The target is the anaerobic benzoate catabolism transcriptional regulator from Bacteroidota.

Target sequence: MLANHLGKTTRNRRKELGIAQPHLAELAKVSTNTLCKLELGQRDPSLDVMKKLAEALGLELKIKVKKIVNGQ

Starting nanobody, numbered sequentially along the chain: QVQLVETGGGLVQAGGSLRLSCVASGGTSSIFVVGWFRQAPGKERDFVAGIYWSAGFTYYQDSVKGRFTISRDNAKNTVYLQMNSLKPEDTAVYYCKAAVRRPGSGGGYYDVWGRGTLVTVSS

Modelled complex:
Amino acid sequence: MLANHLGKTTRNRRKELGIAQPHLAELAKVSTNTLCKLELGQRDPSLDVMKKLAEALGLELKIKVKKIVNGQ
Amino acid sequence: QVQLVETGGGLVQAGGSLRLSCVASGGTSSIFVVGWFRQAPGKERDFVAGIYWSAGFTYYQDSVKGRFTISRDNAKNTVYLQMNSLKPEDTAVYYCKAAVRRPGSGGGYYDVWGRGTLVTVSS
């Protein structure tokens, strides 16, 4: 599910930077509860929440056209 | 590319103070976060403190909070770690790390590590 991928990516990047959940929540201006549930894949975040977290973690959100398989 | 050099390590008595410097050169406008990490003999490299380059937001490992202060001097492209009330368990090689933003829409980040500076705290 998309929520599980977003949660794992968020948690992994946070650990790479060494920042704890309460500090990231403070920086990104989201609640610690929202961040915790997001990292566990227990909540689909709003685009506003993902934008705030991506900015704080140095991530980029991308929407791409899917490739067509079998010559389409 | 960004390069990092640490200085300021040395031998100090317990209760003493040291200031470490991490001097950044090369594409420093692309630096996103600088962190200090440390590795004691026989242990894994642990996070100590971090600072967001532009925002100035700082964060610390609980064990050093109140004793260590991370700061940045914009004019010198330098990040400092002021270490006060040092204890023998603070003995380690200290490394700075920068998370650096690649330019362009498909960019991402790469990490740069310094070579480390040894801090020894004697009892």

All structures and binding effects described here are predicted by computation, and none has been measured.

## Trial 1: F32L, A99G

The starting nanobody is the first reference. Its F32, in CDR1, rests against target A56, L57 and G58, while A99, in CDR3, grazes target R13 and L17. Together, F32L and A99G are computed to be strongly unfavorable. The model finds no reliable binding position, so new contacts cannot be read. Both mutations remove nonpolar surface, and glycine may also loosen the loop.

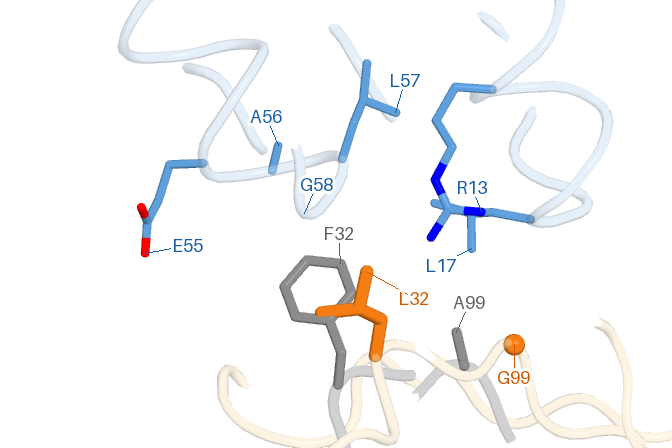
F32L and A99G near target R13, L17 and A56 to G58, with old side chains gray, new ones orange and target residues blue. In every panel, a dashed line is a polar contact in that particular model; the text follows the consensus of the predictions, so the two can differ.

## Trial 2: Y52R, F57Y

In CDR2, Y52 touches target L27 and hydrogen bonds to the backbone of target A56. Binder F57 lies along target H23, E26 and L27. With Y52R and F57Y, the nanobody is less likely to bind, by the model, and its placement is uncertain. A charged arginine beside leucine is a plausible cause, though the two mutations are not separated.

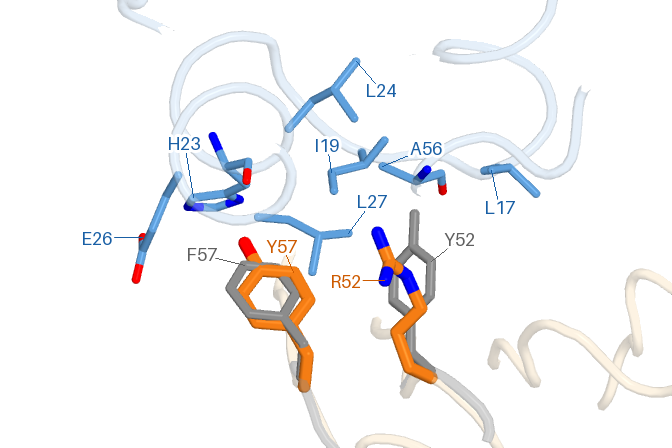
Y52R and F57Y overlaid on the reference pose, near target H23, E26, L27 and A56.

## Trial 3: V33Q

V33, in CDR1, sits against target L17. The mutation V33Q is computed to be favorable, and this design becomes the reference. The glutamine itself makes only slight contact with L17, but binder R101 gains a salt bridge and a backbone hydrogen bond with target E55. The benefit may therefore be indirect, arising from a shift in how the loops settle.

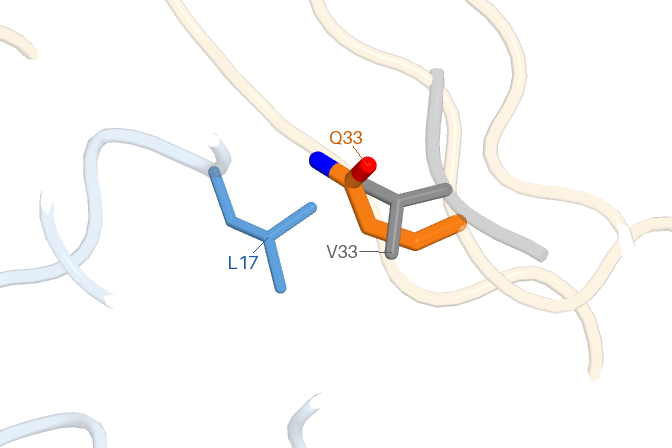
V33Q beside target L17.

## Trial 4: G107K, Y109D, D111S

All three positions are in CDR3. G107 skims target E60, Y109 covers target G58, L59 and E60, and D111 forms a salt bridge with target R13 while lying near the like-charged E16. The combination is far less likely to bind, by the model, and yields no dependable complex. Y109D may cost the most, since it replaces a broad ring with a negative charge near target E60.

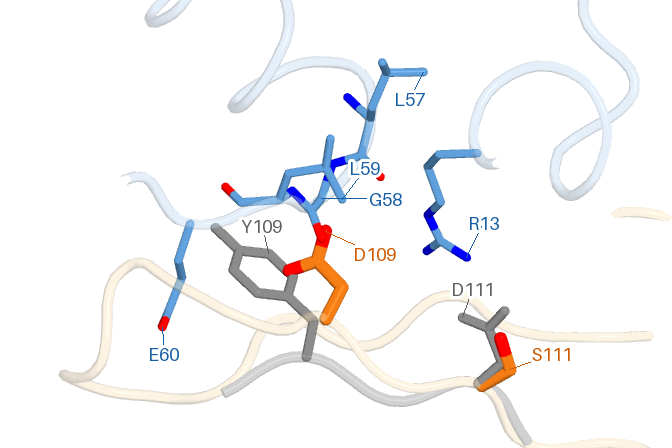
Y109D and D111S overlaid on the reference pose, near target R13 and L57 to E60.

## Trial 5: F57Y, A99N

Binder F57 contacts target H23, E26 and L27, and binder A99 only just reaches target R13 and L17. Making F57Y and A99N is computed to be favorable, so both join Q33 in the reference.

Y57 keeps the ring contacts, adds target I19, and hydrogen bonds to E26 and the backbone of H23. N99 hydrogen bonds to target R13 and E16 and lies against L17. Elsewhere, binder Q33 and Y109 gain hydrogen bonds to the backbones of target L17 and G58, respectively, while binder R101 loses its own to E55. Both mutations appear to add polar partners without sacrificing packing, though neither can be credited alone. In hindsight, Y52R is the likelier problem in trial 2.

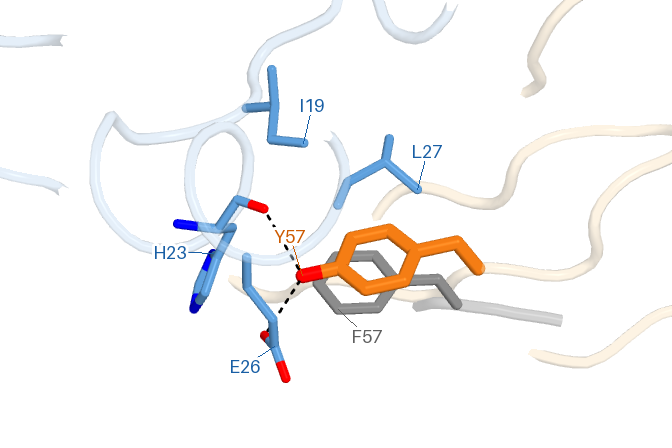
F57Y among target I19, H23, E26 and L27.

## Trial 6: Y57W, Y59K, Y109N

Binder Y57 makes the contacts just described. Y59, in CDR2, lies over target G18, I19 and H23 and hydrogen bonds to the L17 backbone, while binder Y109 meets target R13 and G58. Replacing these tyrosines is computed to be highly unfavorable. No convincing pose emerges, probably because several ring contacts and hydrogen bonds are disturbed at once. Even tryptophan, though aromatic, is bulkier and lacks the hydroxyl.

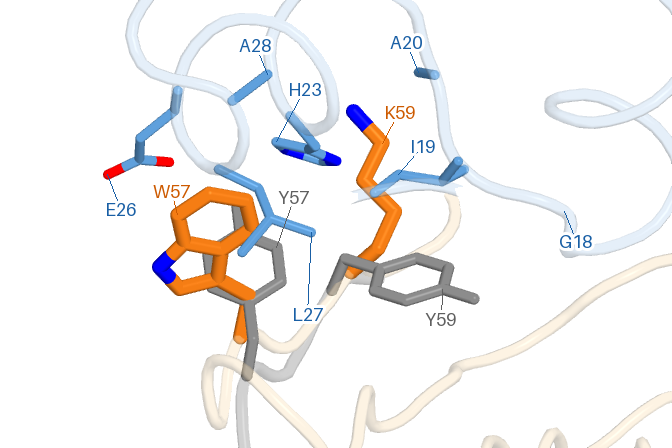
Y57W and Y59K overlaid on the reference pose, near target G18, I19, H23, E26 and L27.

## Trial 7: F32R, Y52P, K97S

Binder F32 now touches target L17, L57 and G58, and binder Y52 meets target L27 and A56. K97, in CDR3, hydrogen bonds to the backbone of target E16. By the model, the triple mutant is much less likely to bind, and it cannot be placed with confidence. Each mutation has a possible cost: arginine brings charge among leucines, proline constrains CDR2, and serine is probably too short to reach E16.

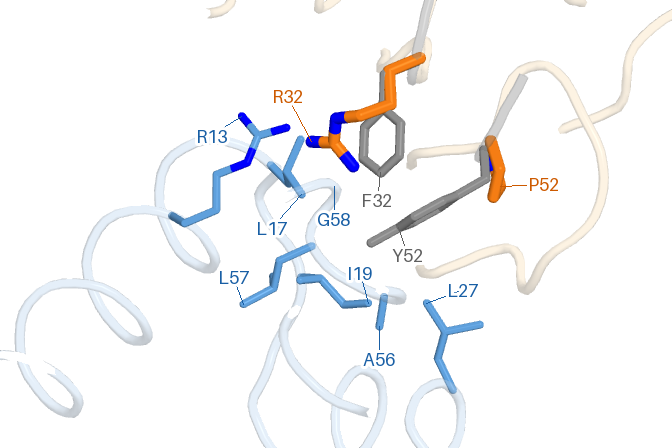
F32R and Y52P overlaid on the reference pose, near target L17, L27, A56, L57 and G58.

## Trial 8: F32L, Q33V, N99Y

Binder F32, Q33 and N99 all contact target L17. Q33 also hydrogen bonds to its backbone, and N99 to target R13 and E16. This set of mutations is computed to be very unfavorable, leaving the binding position unresolved. Valine cannot supply glutamine's side-chain hydrogen bond, and tyrosine may be too large for the space that asparagine fills.

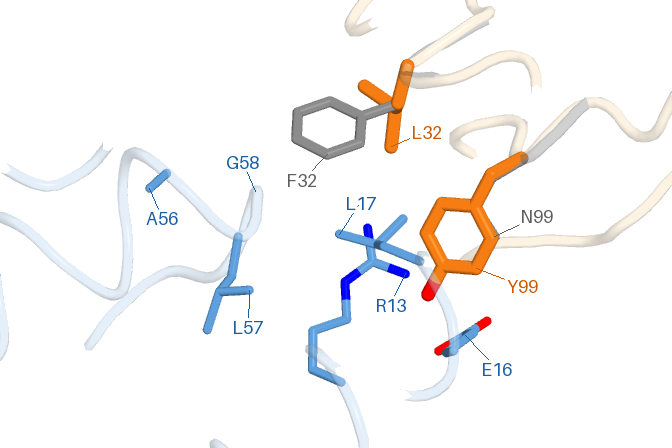
F32L and N99Y overlaid on the reference pose, near target R13, E16, L17 and L57.

## Trial 9: Y57R, Y59Q, D111Y

Binder Y57 and Y59 together cover target G18, I19, H23, E26 and L27, while binder D111 lies close to the similarly charged target E16. The variant is far less likely to bind, by the model, and has no trustworthy pose. Arginine and glutamine can form hydrogen bonds, but their flexible chains may be poor substitutes for two flat rings. The effect of D111Y cannot be separated out.

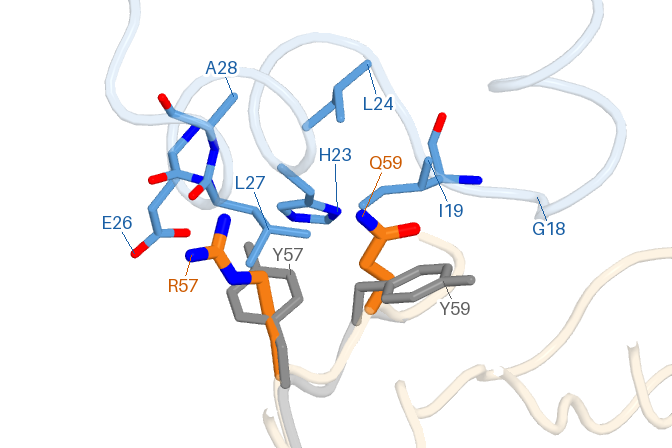
Y57R and Y59Q overlaid on the reference pose, near target I19, H23, E26 and L27.

## Trial 10: Y52F, W53I, D111N

Binder Y52 touches target L27 and hydrogen bonds to the A56 backbone. Its CDR2 neighbor W53 has no consistent target contact, and binder D111 remains near target E16. The three mutations are computed to be favorable, and all enter the reference.

F52 gives up the hydrogen bond but nestles against target L17, I19 and L27, a nonpolar patch that should suit a ring without a hydroxyl. N111 lightly touches E16 and no longer carries a repelling charge. I53 stays clear of the target. Better packing and reduced repulsion could both contribute.

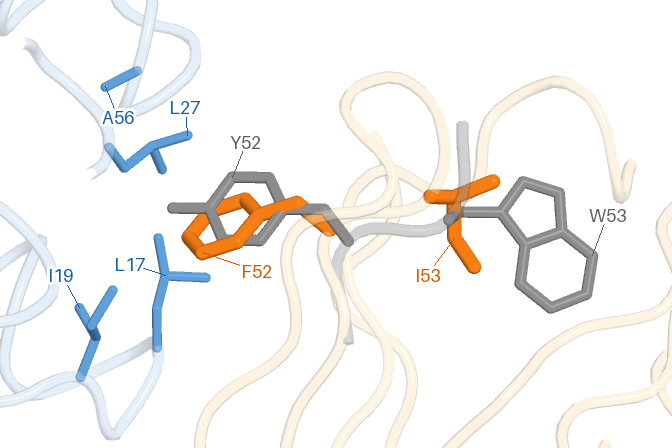
Y52F and W53I near target L17, I19, L27 and A56.

## Trial 11: N111R

Binder N111 makes only glancing contact with target E16. On its own, N111R is computed to be strongly unfavorable, and the model cannot settle on a complex. The known contacts do not explain this, since arginine might be expected to pair with glutamate. Its length, or repulsion from target R13, could be responsible.

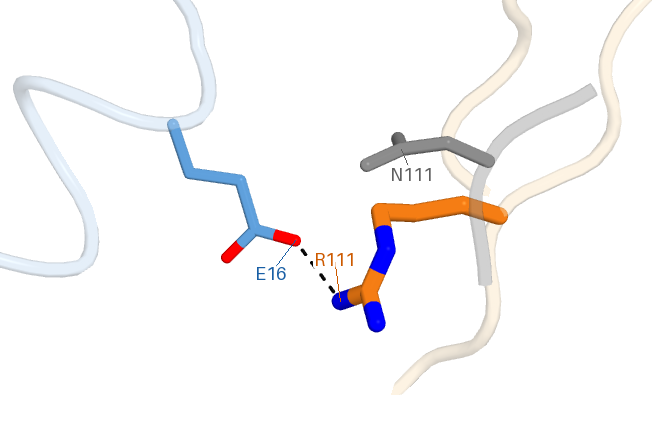
N111R beside target E16.

## Trial 12: Y57G, G106D

Binder Y57 spans target I19, H23, E26 and L27, whereas G106, in CDR3, brushes target K62. With Y57G and G106D, the design is much less likely to bind, by the model. No reliable pose remains. Any attraction between the aspartate and K62 presumably fails to offset losing the entire tyrosine side chain.

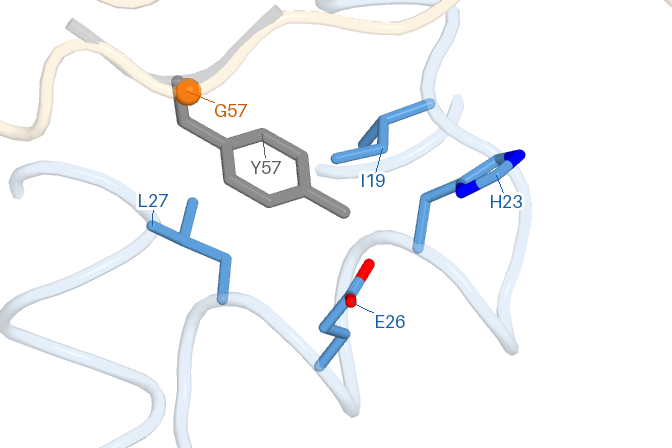
Y57G overlaid on the reference pose, near target I19, H23, E26 and L27.

## Trial 13: K97F, G106N, N111L

Binder K97 hydrogen bonds to the backbone of target E16, while binder G106 and N111 lightly touch target K62 and E16, respectively. Changing all three is computed to be markedly unfavorable, and the placement becomes uncertain. Phenylalanine and leucine offer no side-chain hydrogen bonds, so they probably suit the polar surroundings of E16 poorly.

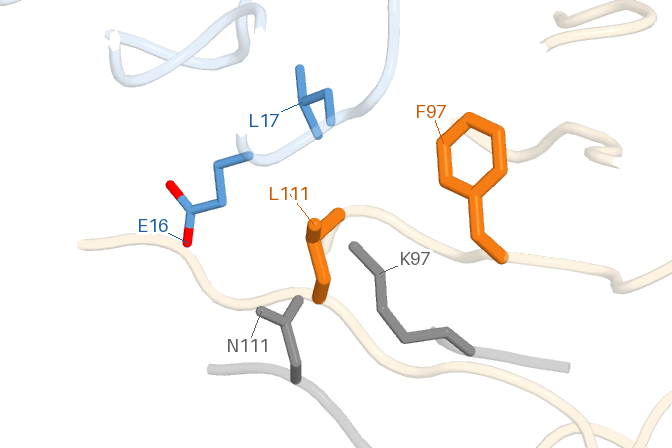
K97F and N111L near target E16 and L17.

## Trial 14: F32R, Y59D

Binder F32 leans on target L57 and G58. Binder Y59 covers target G18, I19 and H23 and bonds to the L17 backbone. By the model, this pair of mutations leaves the nanobody far less likely to bind, with no credible pose. Both put a charge where a ring lay against the target, which probably loses packing and makes the site harder to bury.

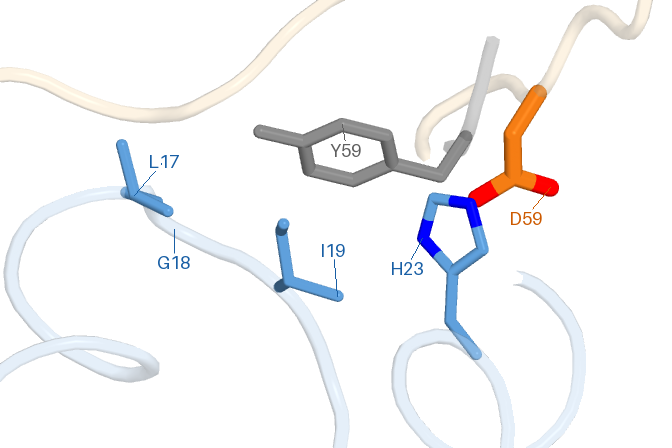
Y59D near target L17, G18, I19 and H23.

## Trial 15: F52L, Y57I

Binder F52 and Y57 share target I19 and L27, with Y57 also hydrogen bonding to target H23 and E26. The switch to leucine and isoleucine is computed to be highly unfavorable, and no well-defined complex results. Both are hydrophobic, which suggests that ring shape, the tyrosine's hydrogen bonds, or both matter here.

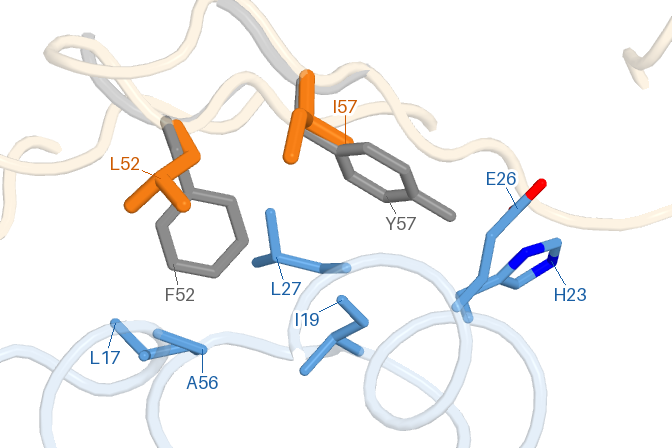
F52L and Y57I overlaid on the reference pose, near target L17, I19, H23, E26 and L27.

## Trial 16: N99Y, G106F

Binder N99 hydrogen bonds to target R13 and E16 and touches L17, while binder G106 sits at the edge of target K62. The double mutant is much less likely to bind, by the model, and its position is unresolved. As in trial 8, tyrosine may crowd a compact polar site, although G106F could also distort CDR3.

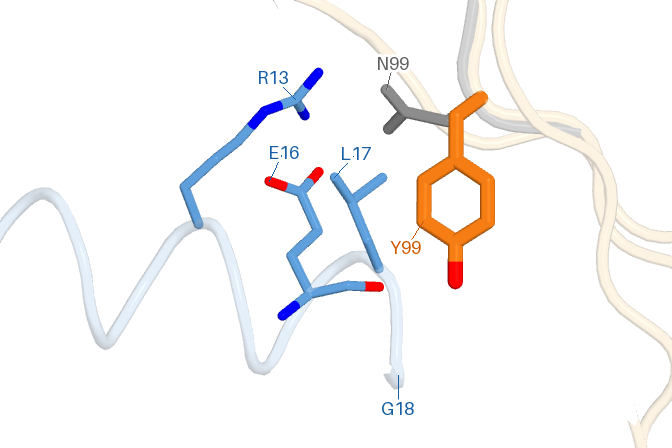
N99Y near target R13, E16, L17 and G18.

## Trial 17: F32I

Binder F32 contacts target L57 and G58. The single mutation F32I is computed to be strongly unfavorable. Isoleucine only grazes target R13 and G58. Binder N99 loses its hydrogen bond to target E16, and binder Y109 loses its hold on target G58 and touches E16 instead. The phenylalanine ring thus seems to support CDR3 as well as contacting the target, consistent with the poor predictions for variants carrying leucine or arginine here.

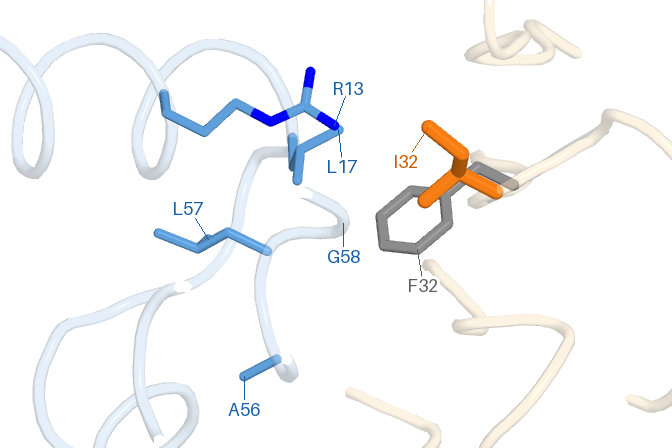
F32I near target R13, L17, A56, L57 and G58.

## What the target wants

The best design is the reference from trial 10, carrying V33Q, Y52F, W53I, F57Y, A99N and D111N. By the model, it is far more likely to bind than the starting nanobody, and its interface is predicted with confidence.

Final sequence: QVQLVETGGGLVQAGGSLRLSCVASGGTSSIFQVGWFRQAPGKERDFVAGIFISAGYTYYQDSVKGRFTISRDNAKNTVYLQMNSLKPEDTAVYYCKANVRRPGSGGGYYNVWGRGTLVTVSS

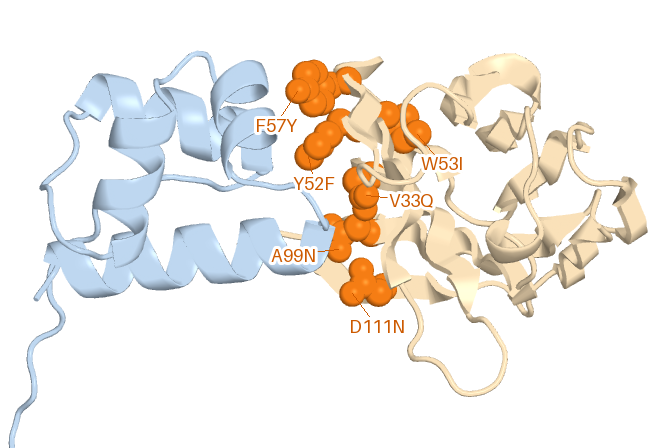
The final complex, with the target pale blue, the binder pale orange and side chains that differ from the start as orange spheres.

The predictions favor aromatic rings around the target's nonpolar patch and neighboring backbone. Binder F52 meets target L17, I19 and L27, binder F32 meets L57 and G58, and framework F47 meets G18. Tyrosine suits places where a ring can also hydrogen bond: binder Y57 to target H23 and E26, Y59 to the L17 backbone, and Y109 to the G58 backbone.

Around target R13, E16 and L17, the predictions favor polar side chains with the right reach: binder Q33, K97 and N99, with a neutral asparagine at 111.

They argue against trading the rings for charged or aliphatic side chains, placing a large residue at binder position 99, or putting arginine at 111. Of these warnings, only F32I and N111R rest on single mutations, and the others are inferred from combinations.